# Reading a Binder's Interface on Bacterial Dihydrofolate Reductase

On one edge of this site sits a lone glutamate, held by two arginines from the binder. Beside it runs a helix lined with small alanines, and several more acids are scattered around its rim. The target is dihydrofolate reductase from bacteria, an enzyme that helps make the folate cofactor cells need to build DNA. The binder is a small protein of 85 residues.

Target sequence: MSVTIVVAIGDNGVIGRDGALPWPPTGDLSHFKALTMGHPMVMGRATFESIGRPLPGRTSIVLTRDAGWSAGGVEVAHDLESALAAAATLDDEVFLIGGAQVYAAALAAGSVDRMVVTRVHQSPDGDAWFPDVDWSRWPETSREAHDGFDIVTHDRT

Starting binder sequence: SLKRRLKAEIYAELFEEARPKREEARAEIYRIYAKYYGPFGYERGPGGDSPRDRRARRELEENDRKLRAKLRKITARYVKKLRAL

Backbone model:
Amino acid sequence: MSVTIVVAIGDNGVIGRDGALPWPPTGDLSHFKALTMGHPMVMGRATFESIGRPLPGRTSIVLTRDAGWSAGGVEVAHDLESALAAAATLDDEVFLIGGAQVYAAALAAGSVDRMVVTRVHQSPDGDAWFPDVDWSRWPETSREAHDGFDIVTHDRT
Amino acid sequence: SLKRRLKAEIYAELFEEARPKREEARAEIYRIYAKYYGPFGYERGPGGDSPRDRRARRELEENDRKLRAKLRKITARYVKKLRAL
């Protein structure tokens, strides 16, 4: 099973502010939809609540420590290993879509194979950051330039 | 690392063990579409909110619930293997 992080990161490392993106819509949502369609997605509860509903055509696996939490149309997991195992029953590719704690846990566990990063050409104020990464171990394997952002794929060496 | 490669093998086994359940659920999806919309029903699907569309969606949701319950049983066995690494 391939594990792919999907994230938008500002030039200063910011990924969020007050539970939302710290920039206006960048036009990368259609890329996100195309990339993730038909595949399971693992996310934290805060990320799910920010989206507000299960996204069509993609199984939502929500990682939370709250044993009593549920939502309609959502698979719930209480640790990363259970979330990734649930994803593996469905597909050979899973996407991690945030937030910062999910990214950090997956990177620390050595579970990530690929990162698809929207590099937003802004340095906004924020309260959530992408984890520190030694990018020399994650060389760029493709780049798609857009007005105001690049979509960059990083693979593990 | 050896541990990462062993995890990848366990995930591959999990995916293959779950395959018959996914295939059964997929076949049921086609059966439900044909039941409500005819033999090409998967092209039209429950796109509206008619009583027929609502009944089709309810059956699709139940099929999904049954699949998830079967997959959770498989998942539980493989999580034990992953934790033992």
């Amino acid at each position: 099973m391939s594990v792919t992080i999907v994230v938008a990161i500002g030039d200063n490392g910011v990924i969020g502010r007050d539970g939302a993106l710290p920039w206006p819509p960048t036009g990368d949502l259609s890329h996100f939809k195309a990339l993730t369609m038909g595949h399971p997605m693992v996310m934290g509860r805060a990320t799910f609540e920010s989206i507000g509903r299960p996204l069509p055509g993609r199984t939502s696996i929500v990682l939370t420590r709250d044993a009593g939490w549920s939502a309609g149309g959502v698979e719930v997991a209480h640790d990363l290993e259970s979330a990734l195992a649930a994803a593996a029953t469905l597909d050979d590719e899973v996407f991690l879509i945030g937030g910062a704690q999910v990214y950090a846990a997956a990177l620390a566990a050595g579970s990530v194979d690929r990162m698809v990063v929207t590099r937003v050409h802004q340095s906004p104020d924020g309260d959530a950051w992408f984890p520190d990464v030694d990018w020399s171990r994650w060389p760029e394997t493709s780049r798609e330039a857009h007005d105001g952002f690049d979509i960059v794929t990083h693979d593990r060496t | 690392s050896l541990k990462r490669r062993l995890k990848a093998e366990i995930y591959a086994e999990l995916f293959e063990e779950a395959r018959p359940k996914r295939e059964e659920a997929r076949a049921e999806i086609y059966r439900i579409y044909a039941k409500y919309y005819g033999p090409f029903g998967y092209e039209r699907g429950p796109g509206g909110d008619s009583p027929r569309d609502r009944r089709a969606r309810r059956e699709l949701e139940e099929n999904d619930r049954k699949l998830r319950a079967k997959l959770r049983k498989i998942t539980a066995r493989y999580v034990k293997k992953l934790r033992a690494l």

That glutamate is the target's E75, and the binder's R68 and R72, both on helix 2, form salt bridges with it. Helix 2 also brings L71 to T89 and L90, T75 to A85, and R83 to D79. From helix 1, Y11 and L14 lie against the alanine-rich helix, F15 meets L90, D91 and D92, A18 touches T89, and R22 bonds to the backbone of T89. At the far end, R4 pairs with D113.

No experiment stands behind any of this: the structures and the effects on binding are all a model's predictions. Each round changed the best design so far, the baseline, and only a round that beat it replaced it.

## Helix 2 beside D79

The first round made two mutations on the binder's helix 2: I to L at position 74 and R to K at position 83. I74 touched nothing on the target, while R83 formed a salt bridge with D79. The binder bearing both was predicted to engage the target more tightly than the baseline, so both were kept. K83 held the salt bridge, as expected of another positive side chain, and the nearby T75 gained contact with A86. The contacts don't show which mutation helped.

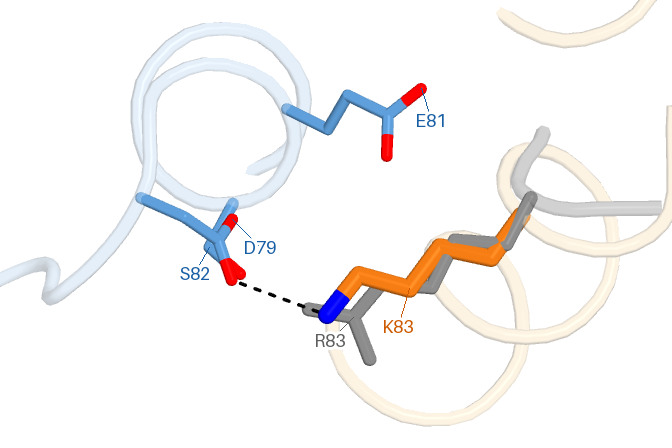
R to K at position 83, near the target's D79, E81 and S82, with the old side chain in gray, the new one in orange and the target's residues in blue. Dashes in these pictures mark polar contacts in a single prediction; some don't hold up in repeat predictions, and the text doesn't count them.

Next came E to A at positions 9 and 13, both on helix 1, and F to N at position 40, in the loop between the helices. None of the three touched the target. Computed against the baseline, the trio came out positive for binding and was carried forward. The new residues made no contacts either. Elsewhere L67 gained L90, while F15 and L71 lost it. Removing two negative charges from a binder that faces many acids may have helped, though the contacts can't confirm it.

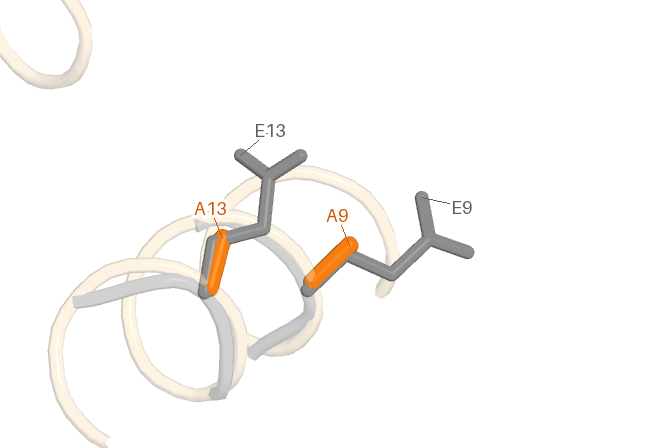
E to A at positions 9 and 13 on helix 1, with no target residue close enough to be drawn.

## The alanine helix, from S82 to L90

This round paired R to E at position 22 with V to I at position 79. R22, on helix 1, bonded through its side chain to the backbone of T89 and lay against L90; V79, on helix 2, rested on S82. With both in place, the target was predicted to be engaged far worse than by the baseline. The model could not place either new residue reliably. A likely factor is that glutamate reverses the charge at position 22, close to the acids D91 and D92.

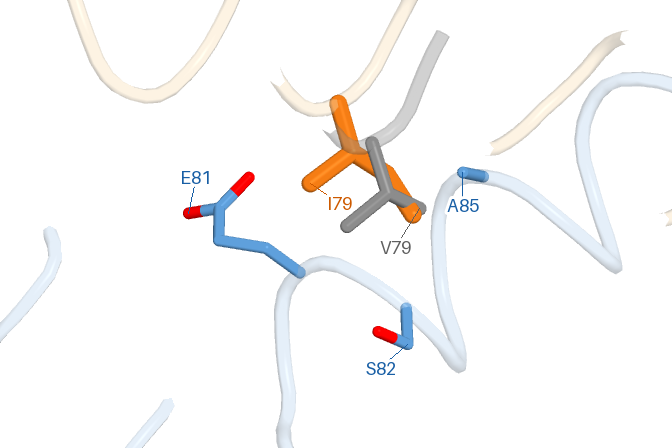
V to I at position 79, near the target's E81, S82 and A85.

Three mutations followed: L to I at position 14, R to N at position 68 and V to N at position 79. L14 nestled against A85, A88 and T89, R68 held E75 by charge and contact, and V79 touched S82. Together they were expected to lower affinity for the target sharply. I14 kept all of its predecessor's contacts, but N68 only grazed E75, and N79 did little more with S82 and A85. Asparagine has no charge to offer E75, which may be part of the cost.

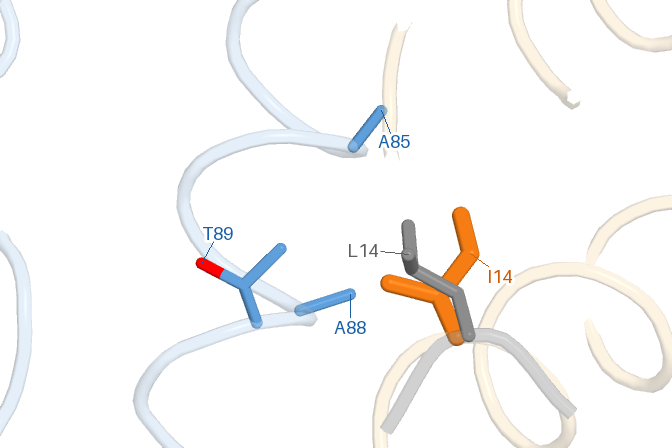
L to I at position 14, facing the target's A85, A88 and T89.

Helix 1 then took R to L at position 4, Y to R at position 11 and L to V at position 14. R4 paired with D113 and bonded to the backbone of G110, despite sitting near the like-charged R156. Y11 covered M1, L84, A85 and A88, and L14 was placed as before. The binder bearing all three was predicted to engage the target far less tightly than the baseline. None of the new side chains had a dependable position. Leucine cannot form a salt bridge with D113, one plausible loss among several.

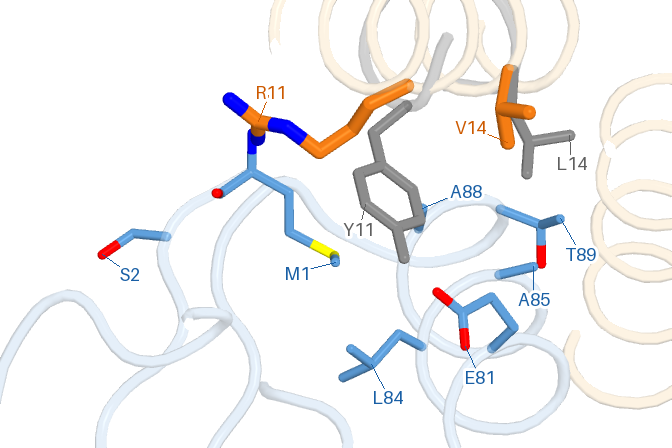
Y to R at position 11 and L to V at position 14, laid onto the earlier design's pose, near the target's M1, L84, A85, A88 and T89.

## The acidic corner at D91 and D92

Two arginines came next: F to R at position 15 and A to R at position 69. F15 lay against D91 and D92; A69 touched nothing. Computed against the baseline, the pair was strongly negative for binding. R15 still touched both acids and even gained a salt bridge with D92, while R69 found no partner. L67 lost L90 and T75 lost A86. The salt bridge evidently did not make up for what was lost, perhaps including the aromatic ring.

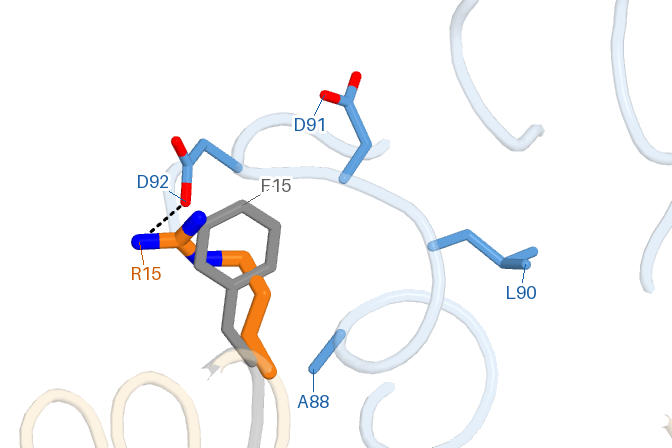
F to R at position 15, near the target's A88, L90, D91 and D92.

F to R at position 15 returned, this time with R to Y at position 4, where the arginine held D113 and the backbone of G110. With these in place, the target was predicted to be engaged far worse than by the baseline. Y4 hydrogen-bonded to D113 and touched R156, R15 again paired with D92, and K7 gained a bond to the backbone of A109. Tyrosine can hydrogen-bond to D113 but lacks the positive charge to pair with it, which may explain part of the drop.

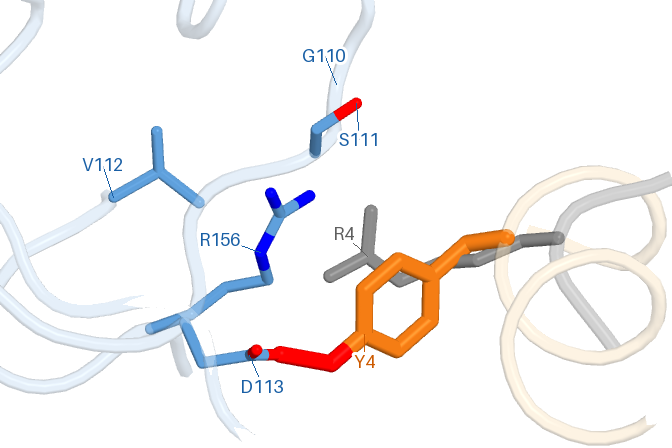
R to Y at position 4, near the target's G110, D113 and R156.

The following round changed G to S at position 47, in the loop, and K to P at position 73, on helix 2. Neither old residue touched the target. The two were expected to raise affinity for the target, and both joined the baseline. The new residues touched nothing either; R4 gained contact with R156, and L67 lost L90. Such small shifts don't really explain the gain.

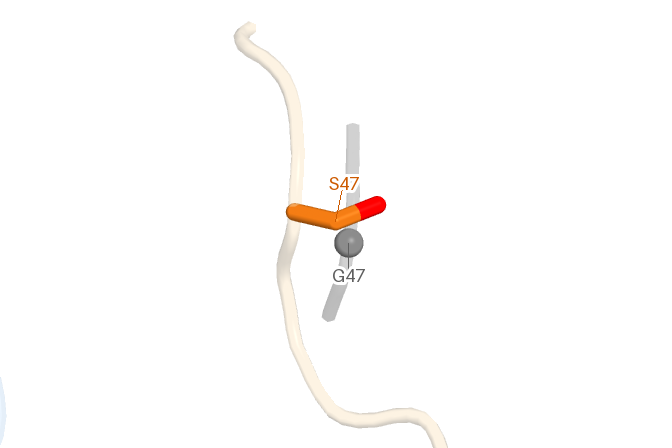
G to S at position 47 in the loop, with no target residue close enough to be drawn.

Position 15 then went from F to L, alongside D to V at position 64. F15 still faced D91 and D92, and D64 just brushed T59. The binder bearing both was predicted to engage the target far less tightly than the baseline. L15 touched the same two acids, V64 touched nothing, and R68 lost its packing against E75. Leucine is greasy but has no aromatic ring, a possible reason if position 15 was to blame.

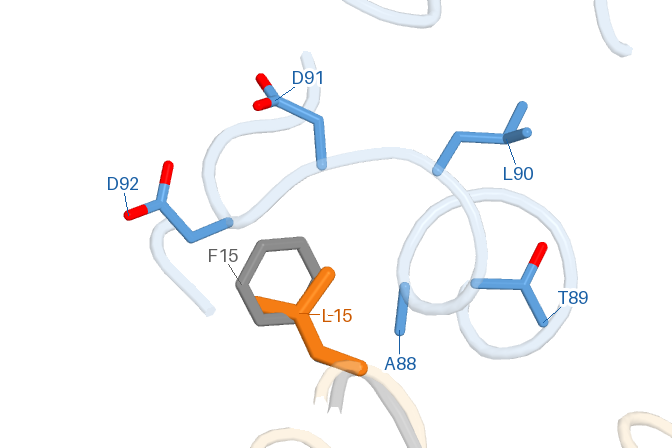
F to L at position 15, near the target's A88, L90, D91 and D92.

## E75 and its neighbors

Three mutations came together here: R to Q at position 4, R to K at position 72 and T to F at position 75. R4 held D113, the backbone of G110 and the face of R156; R72 paired with E75; T75 sat against A85 and A86. Computed against the baseline, the set was strongly negative for binding. None of the new residues could be placed with confidence. Phenylalanine is much bulkier than threonine and may have crowded the alanines.

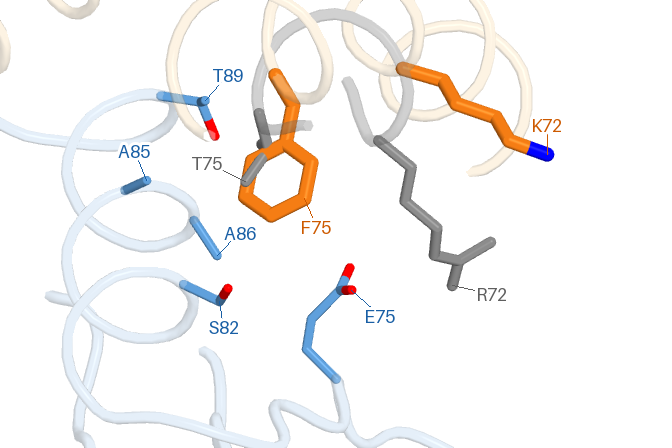
T to F at position 75 and R to K at position 72, near the target's E75, A85 and A86.

R to K at position 22 was tried with I to E at position 29. R22 bonded to the backbone of T89 and lay on L90, while I29 touched nothing. With the pair in place, the target was predicted to be engaged far worse than by the baseline. K22 still met T89 and L90, but its bond moved to the backbone of L90; E29 made no contact. Positive charge alone therefore may not be enough at position 22.

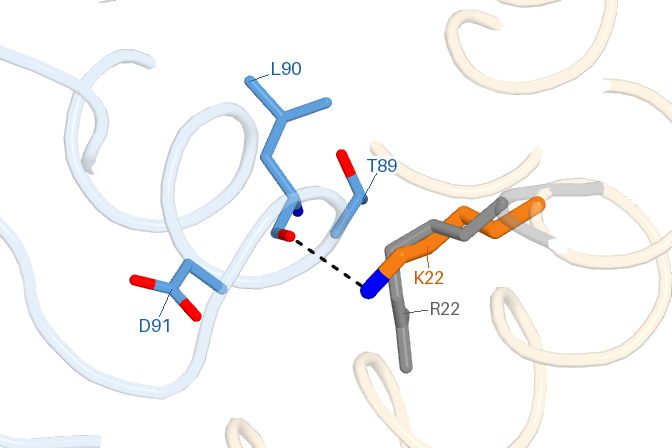
R to K at position 22, near the target's T89, L90 and D91.

Helix 2 then received L to D at position 71, R to F at position 72 and L to A at position 82. L71 covered T89 and L90, R72 held E75, and L82 brushed E81 and A85. The trio was expected to lower affinity for the target sharply, and none of its side chains settled into a trustworthy position. Aspartate puts a charge where a greasy side chain had met L90, one likely problem.

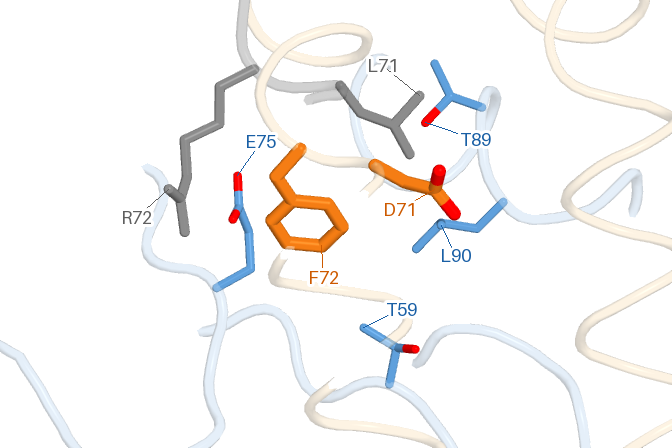
R to F at position 72 and L to D at position 71, near the target's E75, T89 and L90.

## From D113 to the far end of helix 2

R to K at position 4 was paired with L to R at position 71. R4 held D113, G110 and R156 as before, and L71 lay on T89 and L90. The binder bearing both was predicted to engage the target less tightly than the baseline. K4 kept the salt bridge but lost the other favorable contacts. R71 bonded to T89 and paired with E75, yet R72 lost its own salt bridge there. The new arginine may simply have displaced an existing partner.

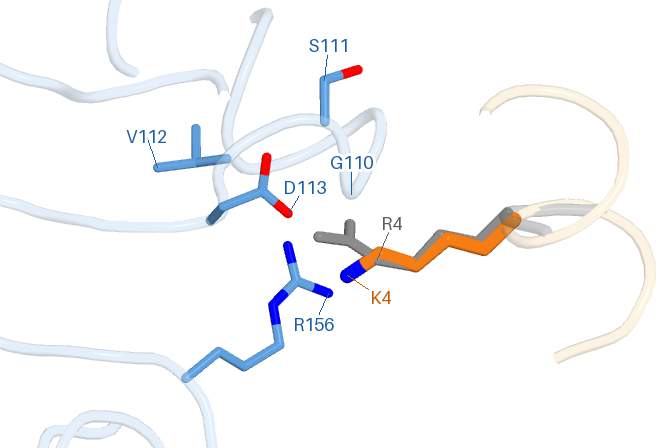
R to K at position 4, near the target's G110, D113 and R156.

Two more helix 2 positions changed next, E to A at position 61 and A to P at position 76, neither in contact with the target. Computed against the baseline, they were positive for binding and were kept. They still touched nothing themselves, but K7 gained a bond to the backbone of A109, and V79 and L82 both reached E81. Those contacts may contribute, though how the mutations led to them is unclear.

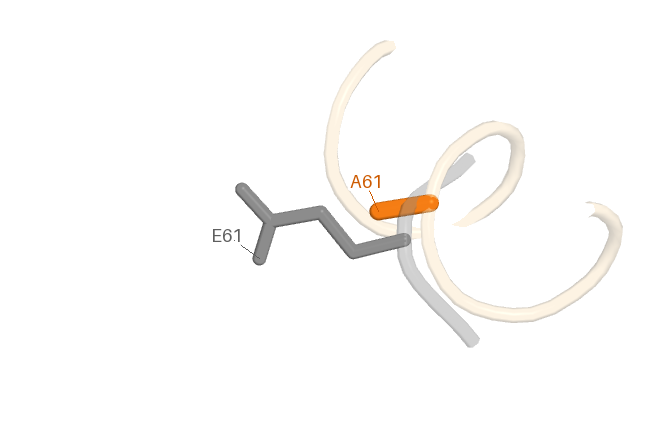
E to A at position 61 on helix 2, with no target residue close enough to be drawn.

Y to A at position 11 came with R to F at position 68. Y11 covered M1, L84 and A88, and R68 held E75. With both in place, the target was predicted to be engaged far worse than by the baseline. A11 reached only M1, while F68 touched T59, E75 and L90 without a salt bridge. Alanine is probably too small to fill tyrosine's place.

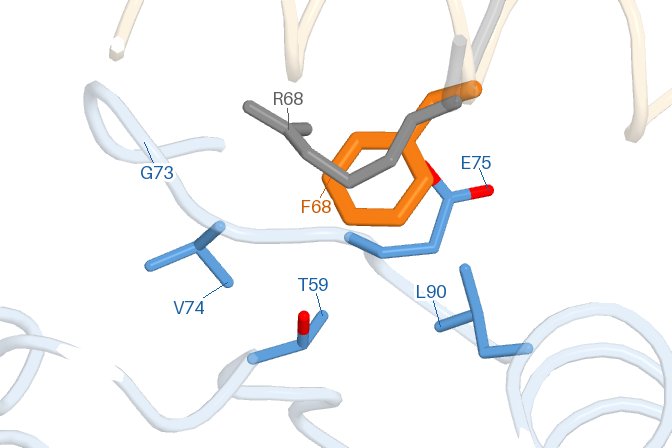
R to F at position 68, near the target's T59, E75 and L90.

R to K at position 4 appeared again, now with L to F at position 67. R4 had its usual three partners, and L67 only skimmed L90. The pair was expected to lower affinity for the target. F67 made fuller contact with L90, but K4 again kept D113 while losing the backbone of G110 and the face of R156. Lysine matches arginine's charge but, it seems, not its wider set of contacts.

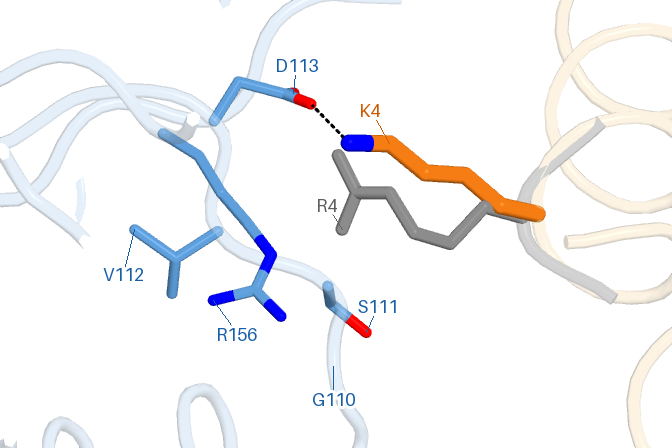
R to K at position 4, near the target's G110, D113 and R156.

The best design overall was therefore the baseline left by the round with E61A and A76P. It carries every mutation kept along the way and is predicted to bind far better than the starting design.

Final binder sequence: SLKRRLKAAIYAALFEEARPKREEARAEIYRIYAKYYGPNGYERGPSGDSPRDRRARRELAENDRKLRAKLRPLTPRYVKKLKAL

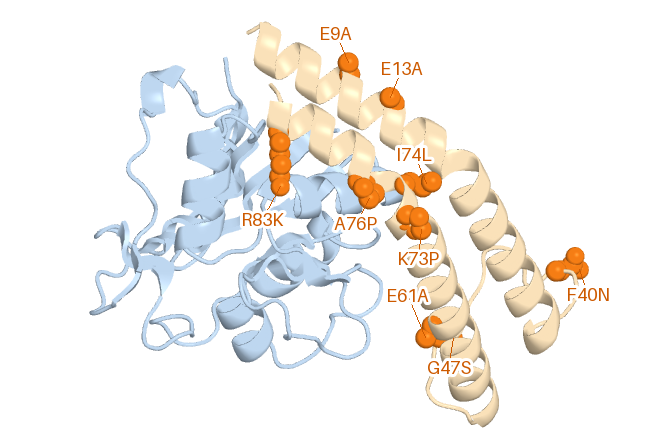
The whole final complex, with the target in pale blue, the binder in pale orange, and the side chains that differ from the start as orange spheres.

## What this target wants from a binder

The predictions favor arginine at position 4, where it reaches D113, G110 and R156 together. Lysine, glutamine, leucine and tyrosine all appeared there in weaker designs, though always with other mutations. Arginine is also favored at 22, for the backbone of T89, and at 68 and 72, for E75. At 83, lysine serves D79 well.

Against the alanine helix, the predictions favor a large aromatic at 11 and greasy side chains at 14 and 71. Position 15 seems to want phenylalanine even though it faces acids: arginine gained a salt bridge there, and both designs carrying it still fell far short. Threonine at 75 appears to suit the small alanines better than something bulky, on the evidence of one mixed round.

What to avoid, then, is giving up an arginine's contacts for a neutral or negative side chain, or counting a new salt bridge as a sure gain. Every predicted improvement came from rounds that mostly changed residues away from the target, including two prolines on helix 2. Proline often disrupts helices, and the contacts don't explain those gains, so they deserve the most caution.